Scientist: The starting design is a 90-residue minibinder against the putative transcriptional regulatory protein pdtaR from Erythrobacteraceae.

The target is: MLSALNTIKMEVQPITCAGQSRKVLVVEDEALILMDLSMALEVAGYRVTGEALSLGDARRLLKSEKPEVAVLDINVGNETVWPLARELAGQGIALVFVSANLHHEQLRDEFAGWPRLEKPVECAKLVTAIEAATTQAKT

The binder is: GLRLRLELERPDGRVVHEIAVEVPDEEAEEVVDYFVDRGALAALALAAGADRRVRLIAEDDGGRVLLDVRYPRSREEAERTARYYRDRLQ

Structure prediction before any mutation:
């Protein structure tokens, strides 16, 4: 009897917003994608403290609140994210890159240790990447 | 332009998060296509579970509500809503 009860144990860990509200900055120049990503992160239990449509907006948001992780599109308007990514990493902020095209030299060298996701971004993969990035930033 | 607002609500109607953006008027059909027809809103609602609701609101420059879609309960309901608002936007 008892051995049969121990054969299958499914454990579902509850996701609680109260216990683990990591602060996230999202930088994405397409408005609908930014809305979607921001809300998906909130639904997953993160606290999105900044939503930026440009690198300039991202820098302004950083002056008021420091995130624990930044989710960064690589191409933002007519610029690439690399200078901002260096600033964020220099402040100890974890990075997750998203892009329609992951073939960037900087992802293979300068930012090799950070997760990257190809668009379209699946919510479960985004959560996994954020948690991996946050763990790396503590080491 | 259109002012879009996406809200995450508890069942009692309390808004726990919102994001607002502005888009050009000519993108109104793309909003309905992305969030309703392609299922982005339904996917958000599914992830939010039974204890939260997702609501998409679109307003014109004068504050008139052109679209107000709440947490779809079924695919058929979401499709009917999308057809209704798409017809009005033409």

How do they sit together?

Colleague: Every structure and outcome here comes from computer predictions assessed at the interface, with nothing measured. The binder lies against a largely hydrophobic target helix. Its strand residues Leu4, Leu6, Leu8, His17, Ile19 and Val21 gather around target Met35 and Met39. Its first helix covers target Leu32, and its second meets target Met39, Ala40 and Val43. Binder His17, Tyr34 and Arg52 hydrogen-bond to target Glu42, Asp36 and the Val43 backbone, respectively.

Scientist: What happens on changing phenylalanine 35 to glutamine, in the binder's first helix?

Colleague: That is predicted to destabilize the complex greatly. The phenylalanine rests against target Leu32 and Met35, and with glutamine the binder cannot be placed reliably. A polar amide probably covers those greasy side chains poorly.

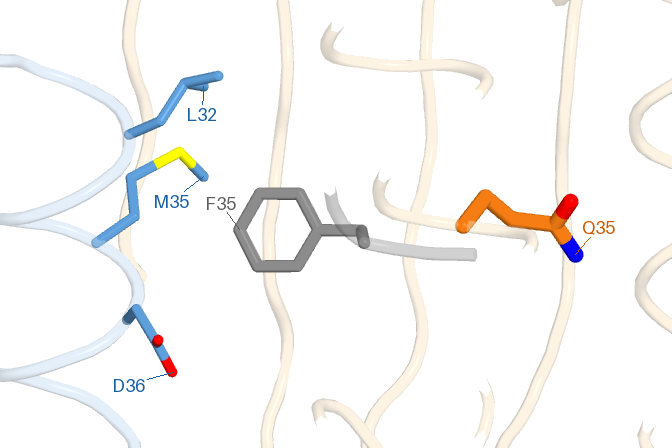
Phenylalanine 35 to glutamine, overlaid on the earlier pose, with the old side chain gray, the new one orange, and target Leu32, Met35 and Asp36 blue. These views use one predicted model apiece and draw its polar contacts as dashes; only those that persist from model to model count as bonds in the text.

Scientist: And arginine 52 to histidine, in a binder loop?

Colleague: The prediction is a less stable complex. Arginine touches target Val43 and hydrogen-bonds to its backbone, while this candidate's position is uncertain. Histidine may be too short to make that bond.

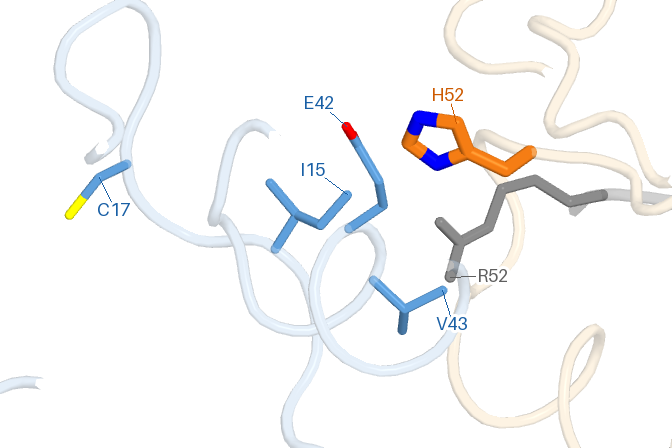
Arginine 52 to histidine, near target Ile15, Cys17, Glu42 and Val43.

Scientist: What about histidine 17 to tyrosine, on the binder's second strand?

Colleague: This mutation is predicted to stabilize the complex greatly. Histidine contacts target Met39 and Glu42. Tyrosine keeps both, adds target Ser38 and Val48, and hydrogen-bonds to target Glu51 instead of Glu42. The larger ring likely covers more surface while carrying its hydroxyl to a different carboxylate. This candidate becomes the working design.

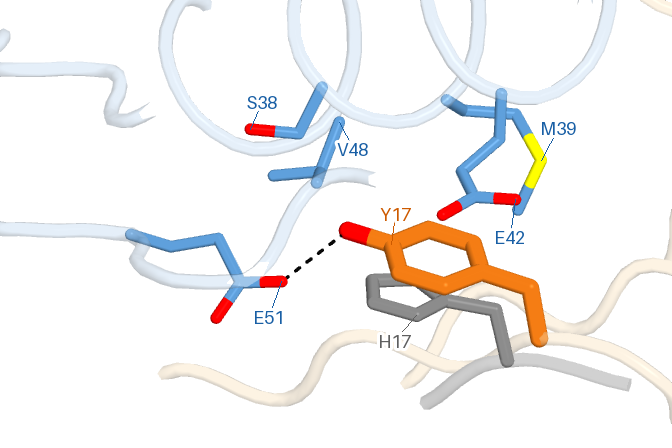
Histidine 17 to tyrosine, among target Ser38, Met39, Glu42, Val48 and Glu51.

Scientist: With that in place, how does binder phenylalanine 35 to lysine fare?

Colleague: Strong destabilization is predicted. No dependable arrangement emerges once the ring against target Leu32 and Met35 is gone. As with glutamine, a polar end seems ill suited to this patch, and lysine adds a charge that is costly to bury.

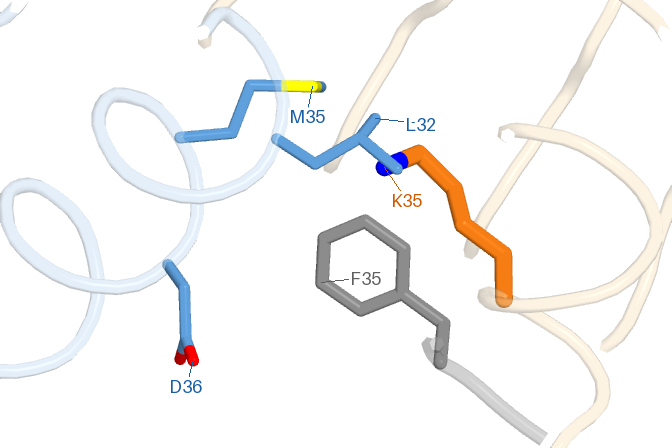
Phenylalanine 35 to lysine, overlaid on the earlier pose beside target Leu32, Met35 and Asp36.

Scientist: What does arginine 38 to proline do, in the binder's first helix?

Colleague: It is predicted to destabilize the complex severely. Arginine only grazes target Leu2, Ser3 and Thr7, yet proline leaves the docking unresolved. Proline restricts the backbone and lacks an amide hydrogen, so it may distort the end of the helix.

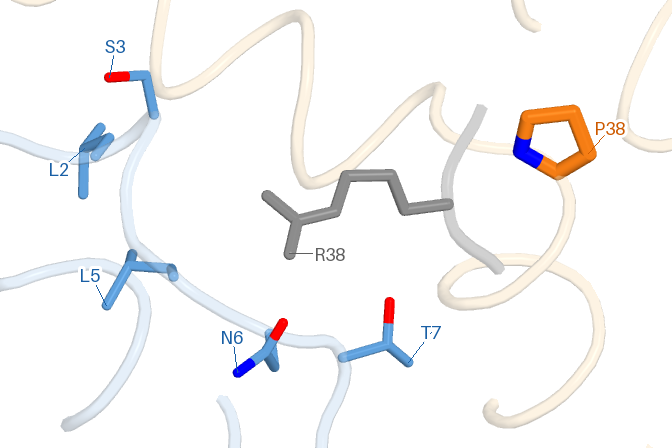
Arginine 38 to proline, overlaid on the earlier pose near target Leu2, Ser3 and Thr7.

Scientist: And valine 54 to phenylalanine, on the binder's third strand?

Colleague: The complex is expected to be far less stable, with no trustworthy placement. Valine has no lasting contact with the target, so contacts don't explain this. A bulky ring might disrupt the binder's own packing.

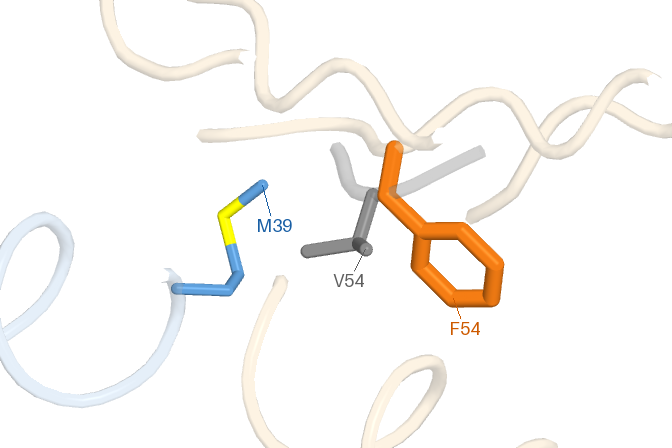
Valine 54 to phenylalanine, overlaid on the earlier pose with target Met39.

Scientist: How about glycine 39 to leucine, in the loop after the binder's first helix?

Colleague: A large loss of stability is predicted. Glycine just brushes target Thr7, and the leucine candidate finds no clear seat. The turn may need backbone angles that glycine adopts easily, or lack room for a side chain.

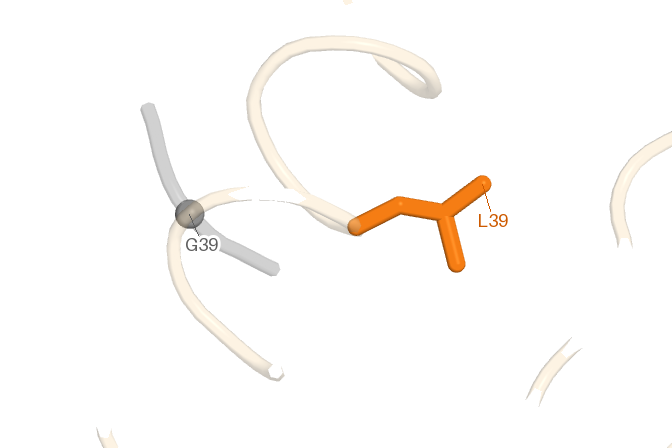
Glycine 39 to leucine, overlaid on the earlier pose, with no target residue close enough to draw.

Scientist: In the binder's second helix, what comes of leucine 44 to glutamate?

Colleague: It sharply destabilizes the modelled complex. Leucine nestles against target Met39 and Ala40, whereas glutamate leaves the binding geometry in doubt. That nonpolar surface probably cannot repay a carboxylate for giving up water.

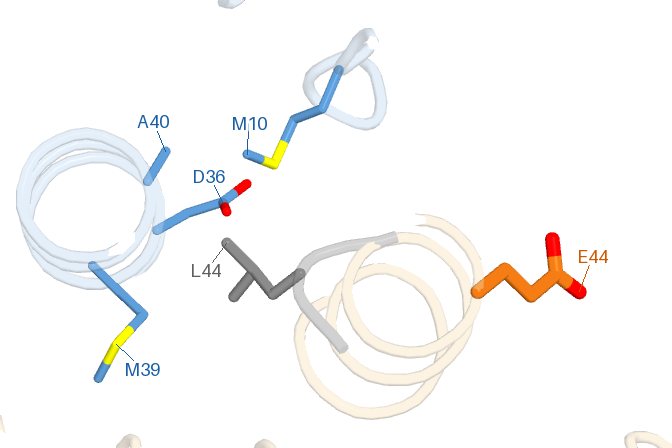
Leucine 44 to glutamate, overlaid on the earlier pose by target Met10, Asp36, Met39 and Ala40.

Scientist: And leucine 44 to proline, at the same position?

Colleague: That too is predicted to destabilize the complex greatly, and no convincing fit appears. Proline likely falls short of leucine's reach to target Met39 and Ala40, and it may also bend the binder helix.

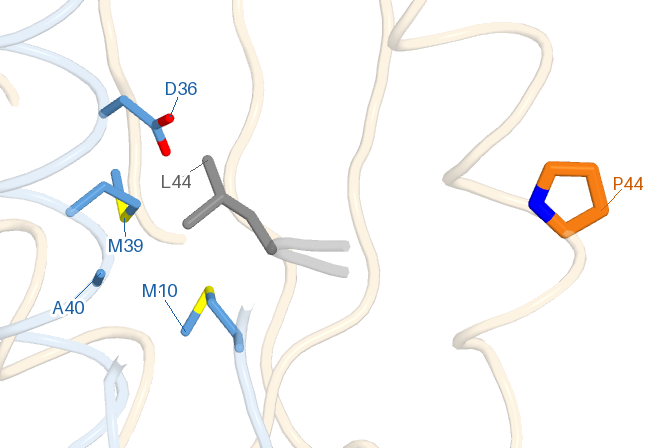
Leucine 44 to proline, overlaid on the earlier pose by target Met39 and Ala40.

Scientist: What about leucine 6 to phenylalanine, on the binder's first strand?

Colleague: Computed stability falls steeply. Leucine lies against target Met35 and Met39 in the middle of the interface, and the ring makes the binder's placement unreliable. Both side chains are hydrophobic, so size or shape is the likely problem.

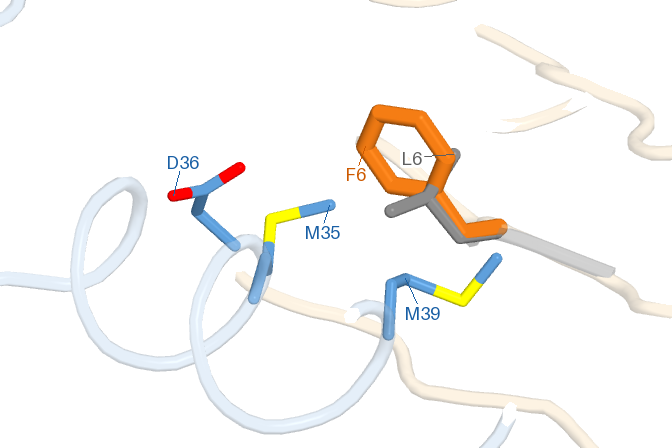
Leucine 6 to phenylalanine, beside target Met35, Asp36 and Met39.

Scientist: How does binder arginine 38 to tyrosine compare with the working design?

Colleague: It is predicted to make the complex much less stable. The faint contacts with target Leu2, Ser3 and Thr7 go, and tyrosine finds no consistent partner. The binder shifts, and its Phe35 loses target Met35. That wider disturbance may be the real cost.

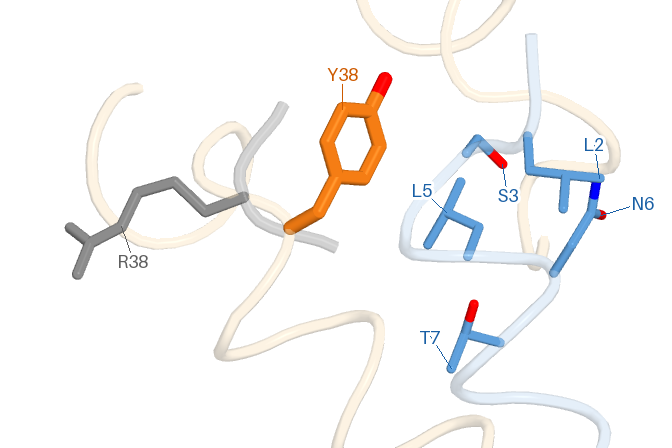
Arginine 38 to tyrosine, near target Leu2, Ser3 and Thr7.

Scientist: And arginine 38 to aspartate?

Colleague: Predicted stability is essentially unchanged, and the working design keeps arginine. Aspartate also makes no persistent target contact, so arginine's light touches and positive charge seem dispensable. Proline and tyrosine probably do harm through what they introduce.

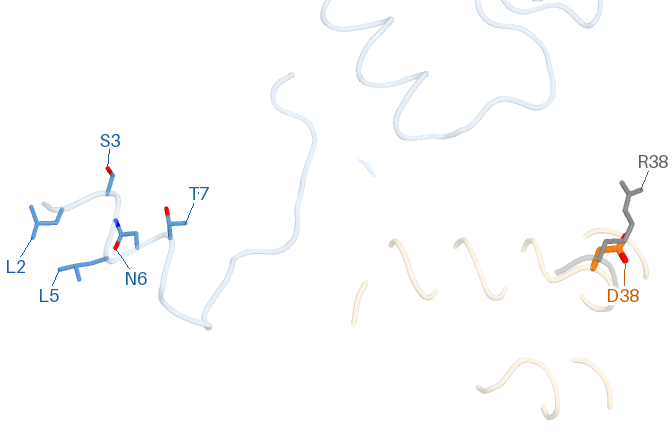
Arginine 38 to aspartate, near target Leu2, Ser3 and Thr7.

Scientist: On the binder's second strand, what follows from valine 21 to tyrosine?

Colleague: The mutation is expected to destabilize the complex heavily. Valine fits against target Ala31 and Met35, while tyrosine yields no well-defined docking. The site may be too tight for a long aromatic side chain.

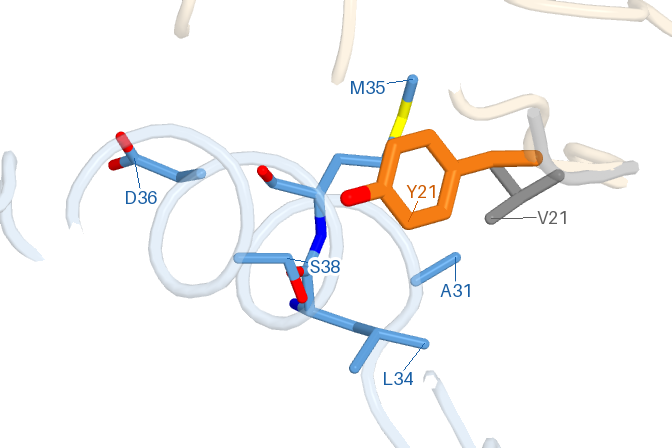
Valine 21 to tyrosine, overlaid on the earlier pose by target Ala31, Leu34 and Met35.

Scientist: What about tyrosine 17 to glutamate, on that strand?

Colleague: The predicted complex is far less stable, and its geometry is uncertain. Tyrosine spans target Ser38, Met39, Glu42 and Val48 and hydrogen-bonds to target Glu51. Glutamate removes the ring and is probably repelled by those target glutamates.

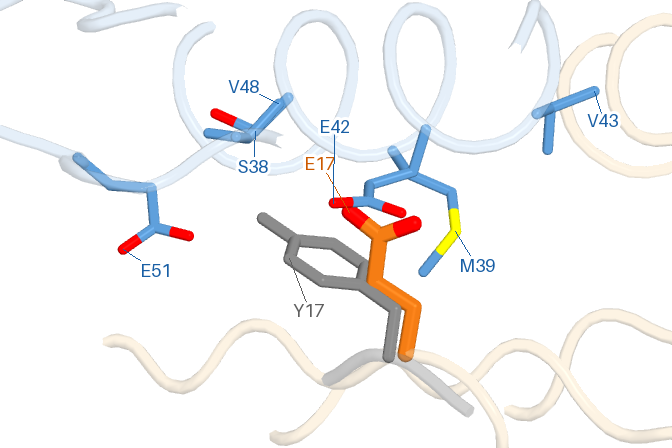
Tyrosine 17 to glutamate, overlaid on the earlier pose among target Met39, Glu42, Val48 and Glu51.

Scientist: And isoleucine 19 to tryptophan, between those binder positions?

Colleague: Major destabilization is predicted. In the working design, isoleucine sits against target Leu34, Met35 and Glu51. With tryptophan there is no credible fit, perhaps because its bulk holds the strand away from the target.

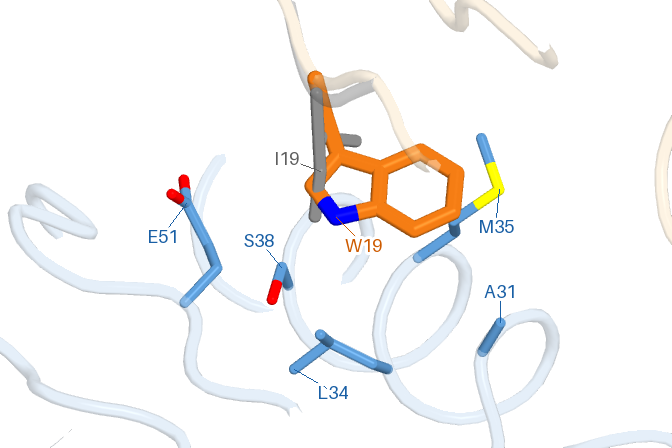
Isoleucine 19 to tryptophan, overlaid on the earlier pose by target Leu34, Met35 and Glu51.

Scientist: What does glutamate 7 to leucine do, on the binder's first strand?

Colleague: It is predicted to stabilize the complex, and it joins the working design. Either side chain only skims target Met39, so direct contact doesn't explain the gain. Elsewhere, binder Tyr17 now also leans on target Glu51 and binder Val21 reaches target Leu53, while binder Phe35 loses target Leu32. Leucine may subtly change how the sheet settles.

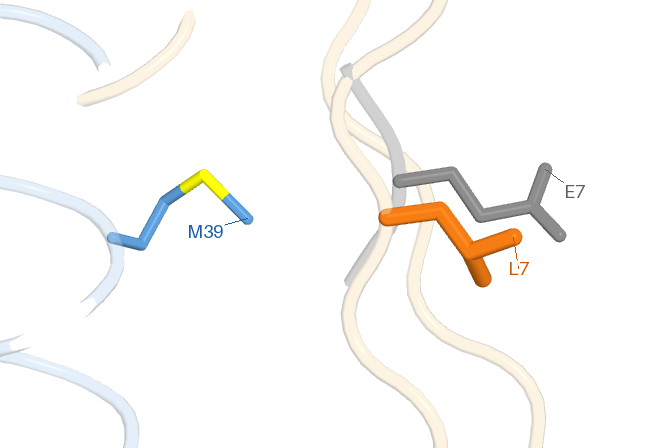
Glutamate 7 to leucine, near target Met39.

Scientist: Which design comes out best overall?

Colleague: The one combining histidine 17 to tyrosine with glutamate 7 to leucine. Its complex is predicted to be far more stable than the starting one, with a confidently modelled interface.

Its sequence is: GLRLRLLLERPDGRVVYEIAVEVPDEEAEEVVDYFVDRGALAALALAAGADRRVRLIAEDDGGRVLLDVRYPRSREEAERTARYYRDRLQ

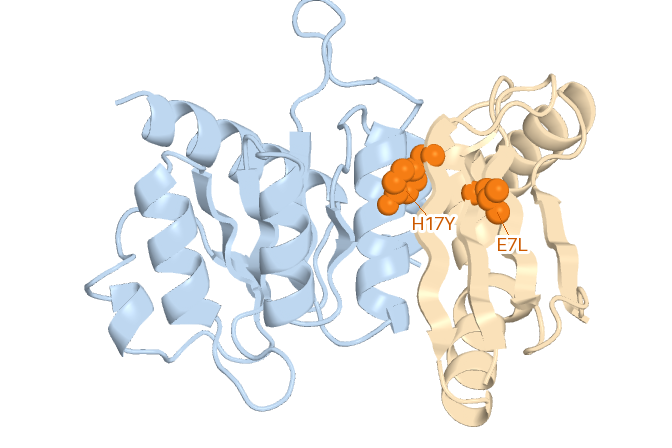
The whole final complex, with the target pale blue, the binder pale orange, and the mutated binder side chains Leu7 and Tyr17 as orange spheres.

Scientist: So what does this target want from a binder?

Colleague: The predictions favor a closely fitted hydrophobic face around target Met35 and Met39. On the binder, that means aliphatic side chains at Leu6, Ile19, Val21 and Leu44, and a nonpolar ring at Phe35. The largest gain comes from binder Tyr17, whose ring covers target surface while its hydroxyl reaches target Glu51. Binder Leu7 helps, apparently indirectly. At the edge, binder Arg52 is preferred to histidine for reaching the target Val43 backbone. Binder Tyr34 keeps its hydrogen bond to target Asp36, though no candidate tests it.

The predictions disfavor polar or charged replacements at binder positions 35 and 44, an acid at 17, and large rings at 6, 19 and 21. Even where the binder has little target contact, they favor keeping Gly39 and Val54 and avoiding tyrosine at 38, and they argue against proline at helical positions 38 and 44.